Student: The target is a VacJ-like lipoprotein from Verrucomicrobiota, possibly just one domain of it. The site is mostly helices and loops, mixing charged and hydrophobic side chains, and the binder is a nanobody.

Target: MKIQQLYRILFLATTVTSVAIAQDDAIDLDDLFADEFEEQSTVTINDPLEKYNRAIFKFNDSVYTSLVKPVARTYSNVMPDRVERGIENVFKNLKYPSRLVGNILQGRFGQAGKETGKFALNTTVGIGGIFRPSDDFEGLQTHDEDVGQAFARWGFGHGFYLVLPFTGPTSLRDFVGDFVDDAVEPINEPWSQIEDDTDRLILRVIEITNRLPAIMELYDSMRRSAIDPYSSVRDAYAQRRARQVAQ

Starting nanobody: QVQLQESGGGLVQAGGSLRLSCAAAGRTYGIYAIGWFRQAPGKEREFVGTMNLDSGGTYYADSVKGRFIISRDNAKNTVYLQMNSLKPEDTAVYYCAARAEDKYYPIEATYWGQGTQVTVSS

Computed backbone of the complex, before any changes:
Amino acid sequence: MKIQQLYRILFLATTVTSVAIAQDDAIDLDDLFADEFEEQSTVTINDPLEKYNRAIFKFNDSVYTSLVKPVARTYSNVMPDRVERGIENVFKNLKYPSRLVGNILQGRFGQAGKETGKFALNTTVGIGGIFRPSDDFEGLQTHDEDVGQAFARWGFGHGFYLVLPFTGPTSLRDFVGDFVDDAVEPINEPWSQIEDDTDRLILRVIEITNRLPAIMELYDSMRRSAIDPYSSVRDAYAQRRARQVAQ
Amino acid sequence: QVQLQESGGGLVQAGGSLRLSCAAAGRTYGIYAIGWFRQAPGKEREFVGTMNLDSGGTYYADSVKGRFIISRDNAKNTVYLQMNSLKPEDTAVYYCAARAEDKYYPIEATYWGQGTQVTVSS
């Protein structure tokens, strides 16, 4: 018997959306995991604003090509990998309050405790987060949580797909969640102990620039392989958020 | 750029064991899963197994379940496929693949290795 209804489990597991051409009559979970590696997705998001979203995506792609890519290439060539990782770790450590709030709002108090332990260890032994000694402890491993995931656990769907200028894909649910996440970030007002607006801007520029080499590598790969880059990114967004919520 | 290199392939007798390695070199941004695939001559590429690098969880195709074990060494950026109780039908070119995502922008990509030949003689 063909188990076609098992493909509906794809809503429940983000790792099972890739398509592999099965050579036998059965559809099973190994085909679903193989589909993920082939970048096939059955997870979808409502896109009633597609015309607007495509226009903004095209604008963002032009910004990428004209500005983001040259900056990312230069930064990657100058900056050692270890320094890039150290900077990334510090900013991840600074975002602990957002992860804590996300876990608490989902009722995941065990995970909240693990996040707190990671923060304490990485801040002290890890020298403000430059190093992450917590990664060596299996009992402290967590998945990153945010407010949008809490909304999803409360039963809120995405609403609709939205592409923002410069920042890119989001949904109504996740946009509102991101606003709350930003409000608890230590660099932002009112929590910031950094009094100079110029210094906060410099920290944001450093954070964003440090992310660009990873984005460049993956974005270029997607542009080379995708028939329709817009729908590829939209479907990846939907699949990723579904996976993050299920975790 | 992520570069995957398989090694450890070769010729082995049926019932024997072989351990494949998949080493990642270069900038390893956002790799969250490693998969093993194989392709026998004249056949489509077949899923073998996967490991989620965040949780450590593994999943295997039914044809290899109980015989193959995926493990990792984070210090060396290396994932292993231990193949036990090998059968002649396990003869194929074995590929490792890495699934990568960006933490902030929702893009994902798959990186493939070059493959290593495994031949199981009867």

Tutor: Numbering runs sequentially along each chain, without an antibody scheme. Every structure and outcome here is computed, and none is measured.

Student: What does A109P do in the binder's CDR3?

Tutor: It is predicted to weaken binding greatly. A109 only grazes target L218 and S221, yet proline leaves no reliable pose. Its ring restricts the backbone and removes an amide hydrogen, which this part of the loop may not tolerate.

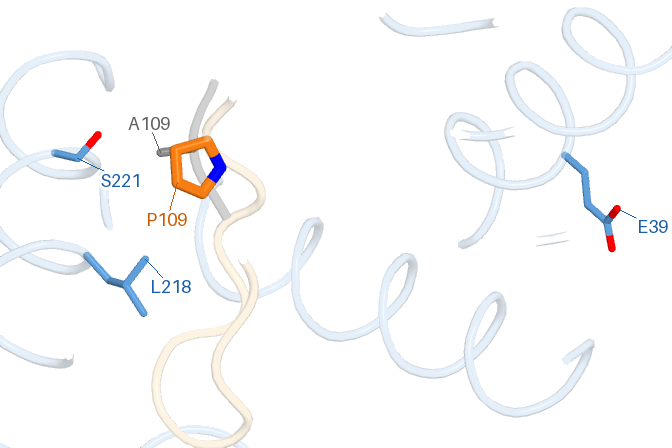
A109P near target E39, L218 and S221, with the old side chain gray, the new one orange and target residues blue. Throughout, dashed lines are the polar contacts of just the one model drawn; the text follows the consensus of the predictions, so the two can differ.

Student: How about A33F in CDR1, with A97Y and Y111I in CDR3?

Tutor: Predicted binding is essentially unchanged, so the parent sequence stays. Neither new aromatic finds a lasting partner, and isoleucine only brushes target L218, where Y111 packs. The pose moves, trading some contacts for others.

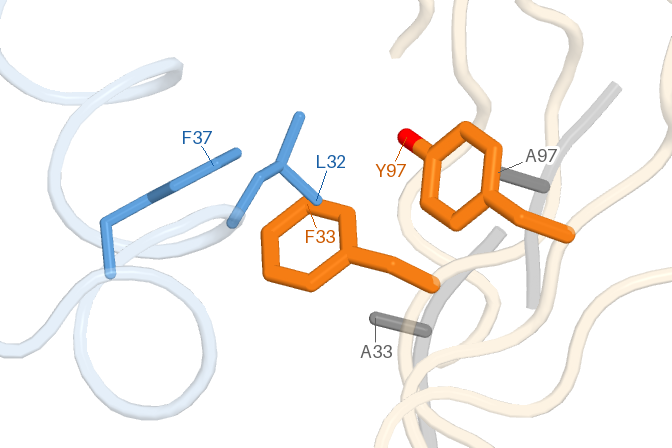
A33F and A97Y with target L32 and F37.

Student: And E101V with Y111R, both in CDR3?

Tutor: That mutant is inferior by the score, and its placement is uncertain. Valine cannot make E101's salt bridges to target R240 and R243, while arginine brings charge to a position against hydrophobic L218. Either could be responsible.

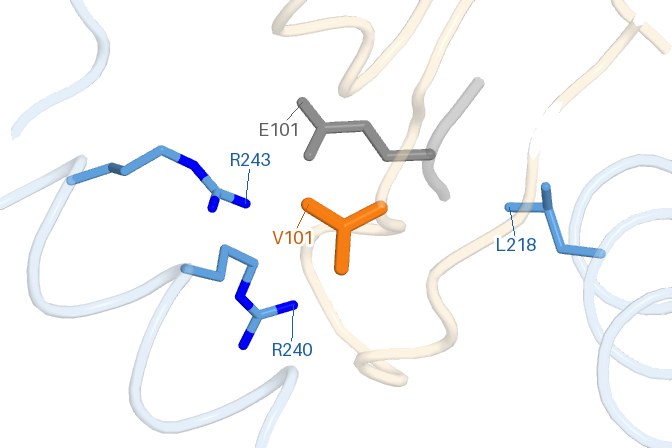
E101V with target L218, R240 and R243.

Student: What about R99E and Y111W, in the same loop?

Tutor: Together they are predicted to weaken binding. No dependable pose emerges, and R99 has no stable contact to lose. Glutamate might be repelled by the acidic target surface, or tryptophan might fit poorly against L218.

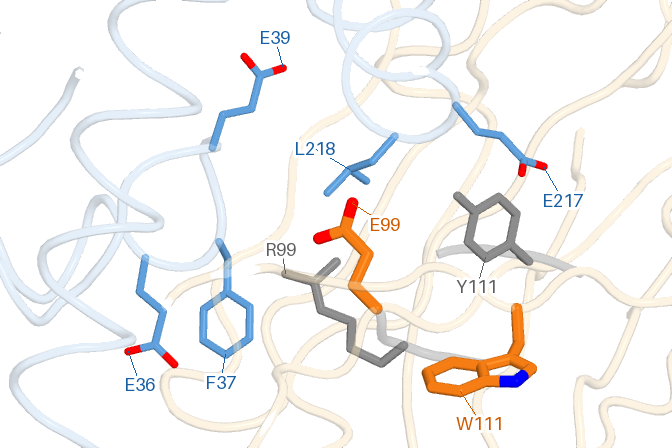
R99E and Y111W with target E36, F37, E39, E217 and L218.

Student: Suppose we combine I34Y in CDR1 with A97I and T110F in CDR3.

Tutor: By the score, the result is inferior. Of the original residues, only A97 reaches the target, lightly touching its F37. The mutant has no convincing pose, so contacts cannot explain the loss, though the added bulk may disturb the nanobody itself.

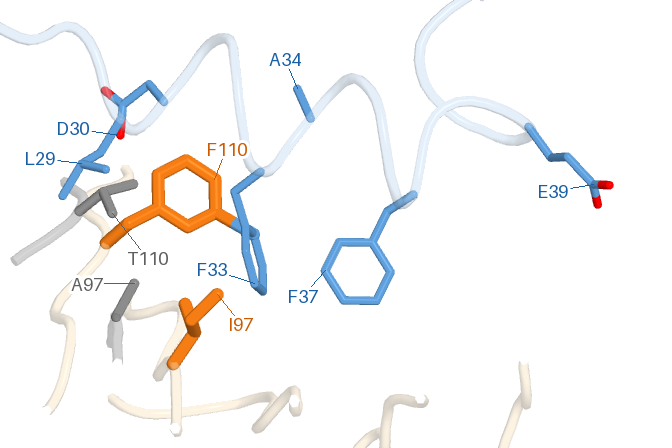
T110F and A97I with target L29, D30, F33, A34, F37 and E39.

Student: What happens with I107P in CDR3?

Tutor: It is predicted to strengthen binding, and this mutant becomes the parent sequence. Isoleucine lies against target L218 and Y219, whereas proline meets M222, V233 and A236. The pose shifts, and binder R27 exchanges a salt bridge to target D81 for one to E217. The benefit may come from this reseating on hydrophobic surface.

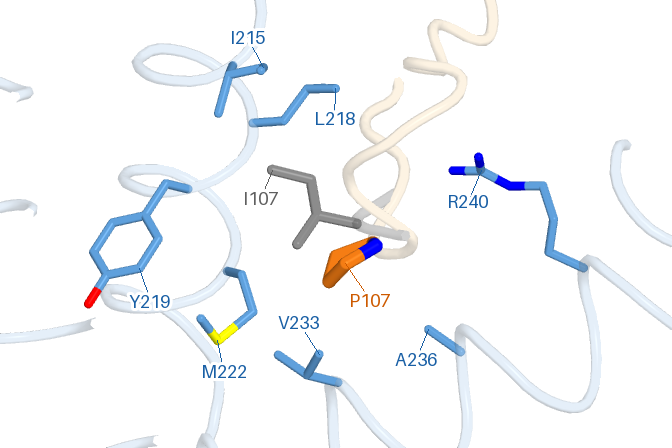
I107P with target L218, Y219, M222, V233 and A236.

Student: What of Y32W in CDR1 and N52D in CDR2?

Tutor: The pair is superior by the score, and both carry forward. Tryptophan keeps tyrosine's packing on target R243, and its larger ring also reaches F33 and E36. Aspartate hydrogen-bonds to target H143 and Q247, which asparagine hardly reaches. Both look useful, but their contributions cannot be separated.

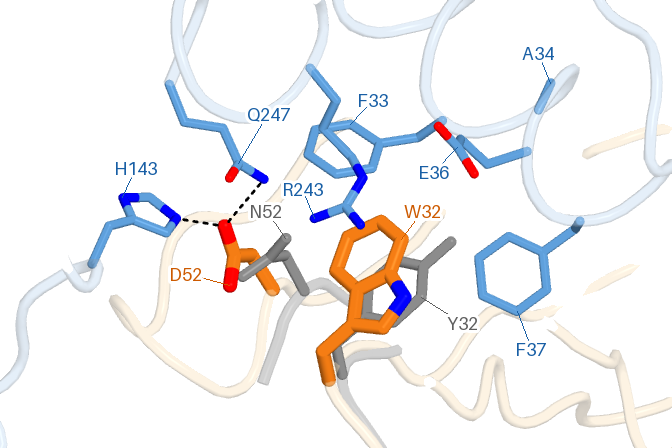
Y32W and N52D with target F33, E36, H143, R243 and Q247.

Student: How do T28K and Y29T in CDR1 fare with E108R in CDR3?

Tutor: They are predicted to weaken binding sharply. Lysine loses T28's hydrogen bond to target R85. The small threonine gives up Y29's hydrogen bond to E84 and packing on E84, R85 and A214. R108 pairs with target E36 but forfeits salt bridges to R240 and R243. The losses seem to outweigh the new contacts.

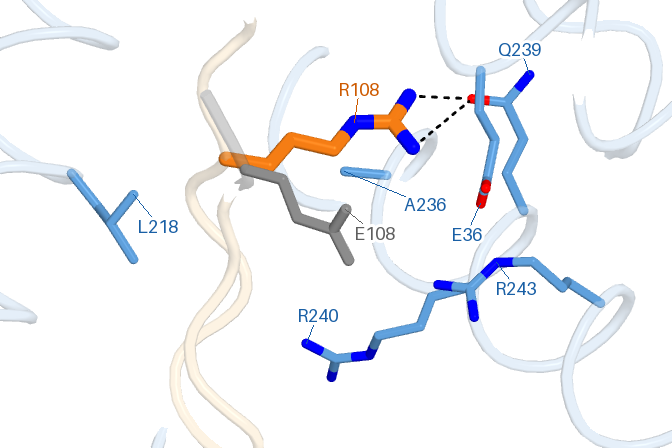
E108R with target E36, A236, Q239, R240 and R243.

Student: And Y104F alone, in CDR3?

Tutor: This one is inferior by the score. Tyrosine hydrogen-bonds to target K95 and rests on R211, while phenylalanine makes only glancing contacts. The hydroxyl is the sole difference, so it probably helps hold the ring in place.

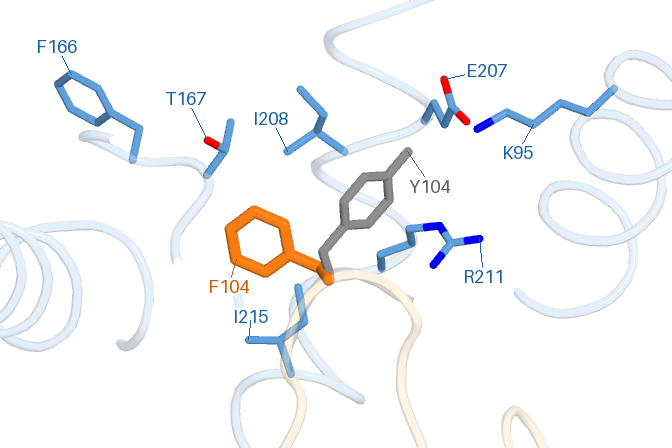
Y104F with target K95, T167, R211 and I215.

Student: What about Y29W in CDR1 with Y111K in CDR3?

Tutor: The mutant is far inferior by the score and has no trustworthy pose. Tryptophan replaces the tyrosine that hydrogen-bonds to target E84, and lysine replaces one that now just skims E217 and L218. This pair alone cannot show which mutation matters.

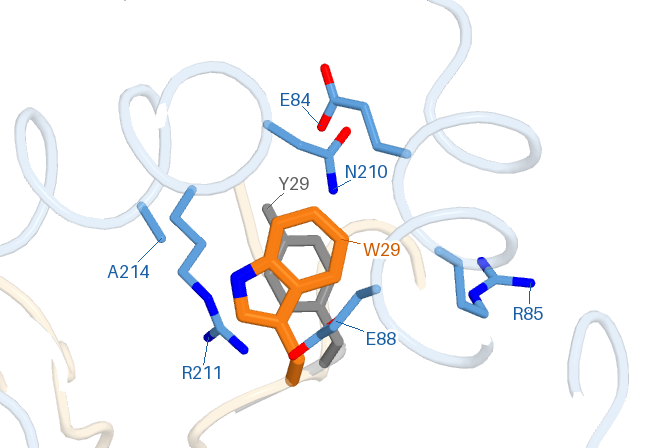
Y29W with target E84, R85, E88 and A214.

Student: How about Y59F in CDR2, plus P106L and P107V in CDR3?

Tutor: These are predicted to weaken binding. F59 preserves packing on target L29 and F33, and valine moves position 107 back to L218 and Y219. P106 sits against target P169, A236 and Y237, with a backbone hydrogen bond to R240, but leucine packs only on T167. That loss is a plausible cause, though it is not isolated.

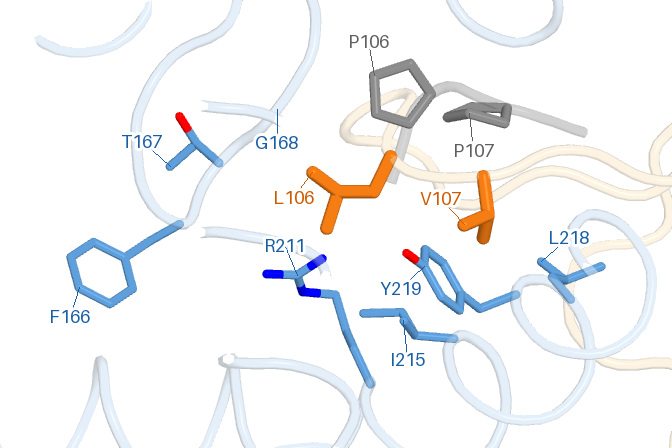
P106L and P107V with target T167, L218 and Y219, the old binder overlaid on the new pose.

Student: What if Y29W and G30F in CDR1 accompany P107I in CDR3?

Tutor: The combination is predicted to strengthen binding and becomes the parent sequence. W29 loses the hydrogen bond to target E84 but spreads across D81, E84, R85 and E88, whose side chains offer carbon to pack against. F30 covers target A214, where glycine has no regular contact. I107 spans L218, Y219 and M222, replacing proline's contacts with M222, V233 and A236.

No single mutation earns the credit. Still, W29 and I107 evidently can work in this setting, which casts suspicion on Y111K in the earlier pair.

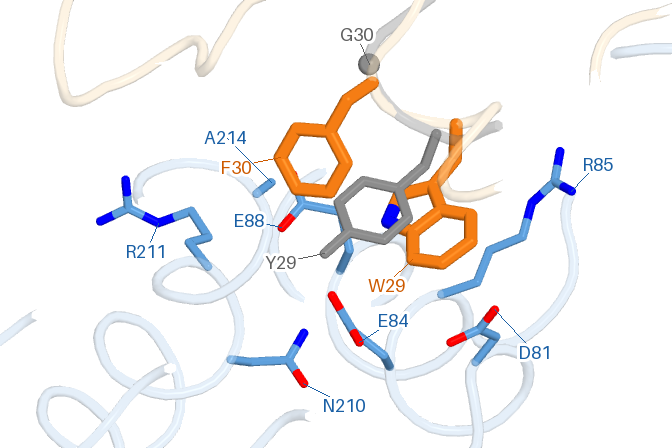
Y29W and G30F with target D81, E84, R85, E88 and A214.

Student: And G35E in CDR1, with D54P and Y59R in CDR2?

Tutor: That set is predicted to weaken binding by a wide margin. E35 loses glycine's faint contact with target F37. P54 removes a like-charge clash with target D144 and engages T142 and H143. R59 keeps contact with target F33, adding a hydrogen bond to its backbone, but leaves L29. As the pose shifts, binder W32 and A33 lose packing on the target's F33, E36 and F37, which may cost more than the new bonds provide.

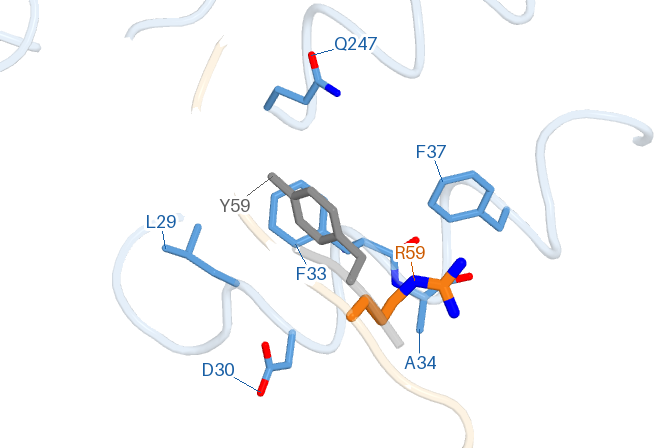
Y59R with target L29, D30, F33, A34 and F37.

Student: What about W32Y, D52S and Y105L, one in each CDR?

Tutor: The mutant is inferior by the score. Y32 hydrogen-bonds to target E36 and keeps R243 but no longer covers F33. Serine loses the hydrogen bond to target Q247, and leucine retains T167 and I215 but not G168. These smaller side chains probably fill the interface less well.

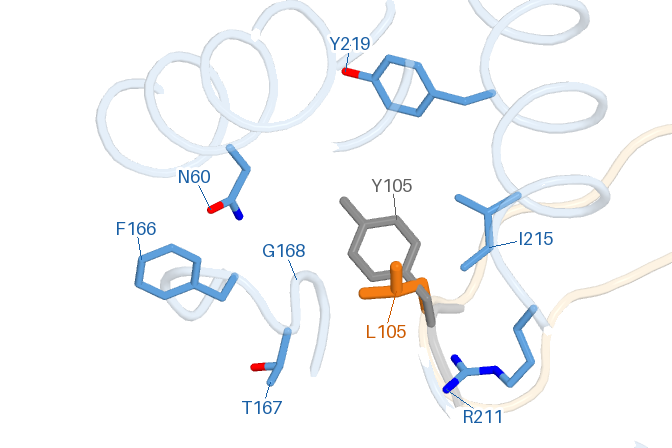
Y105L with target T167, G168, R211 and I215.

Student: Which design is best overall?

Tutor: It carries Y29W, G30F, Y32W and N52D, with position 107 back at isoleucine. It is far superior to the start by the score, and its modelled interface is confident.

Final nanobody: QVQLQESGGGLVQAGGSLRLSCAAAGRTWFIWAIGWFRQAPGKEREFVGTMDLDSGGTYYADSVKGRFIISRDNAKNTVYLQMNSLKPEDTAVYYCAARAEDKYYPIEATYWGQGTQVTVSS

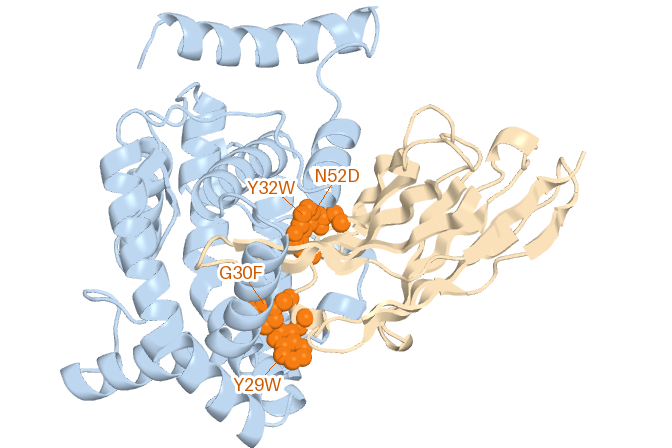
The whole final complex, with the target pale blue, the binder pale orange and side chains differing from the start as orange spheres.

Student: So what does this target want from a binder?

Tutor: The predictions favor broad aromatic packing from CDR1: W29 over the target's helix around E84 and R85, F30 on A214, and W32 on F33 and R243. In CDR2, they favor D52 hydrogen-bonding to target Q247 and an aromatic at 59 against L29 and F33.

In CDR3, they favor Y104 with its hydroxyl near target K95 and R211, Y105 on T167 and I215, P106 against P169 and Y237, and a nonpolar residue at 107 near M222. Acidic residues at 101 and 108 complement target R240.

The clearest things to avoid are proline at 109 and phenylalanine at 104, each predicted to weaken binding alone. Positive charge at 108 or 111, a small residue at 29, and mutations that disturb packing on target F33 and F37 also look unfavorable, though that evidence comes from combined mutations.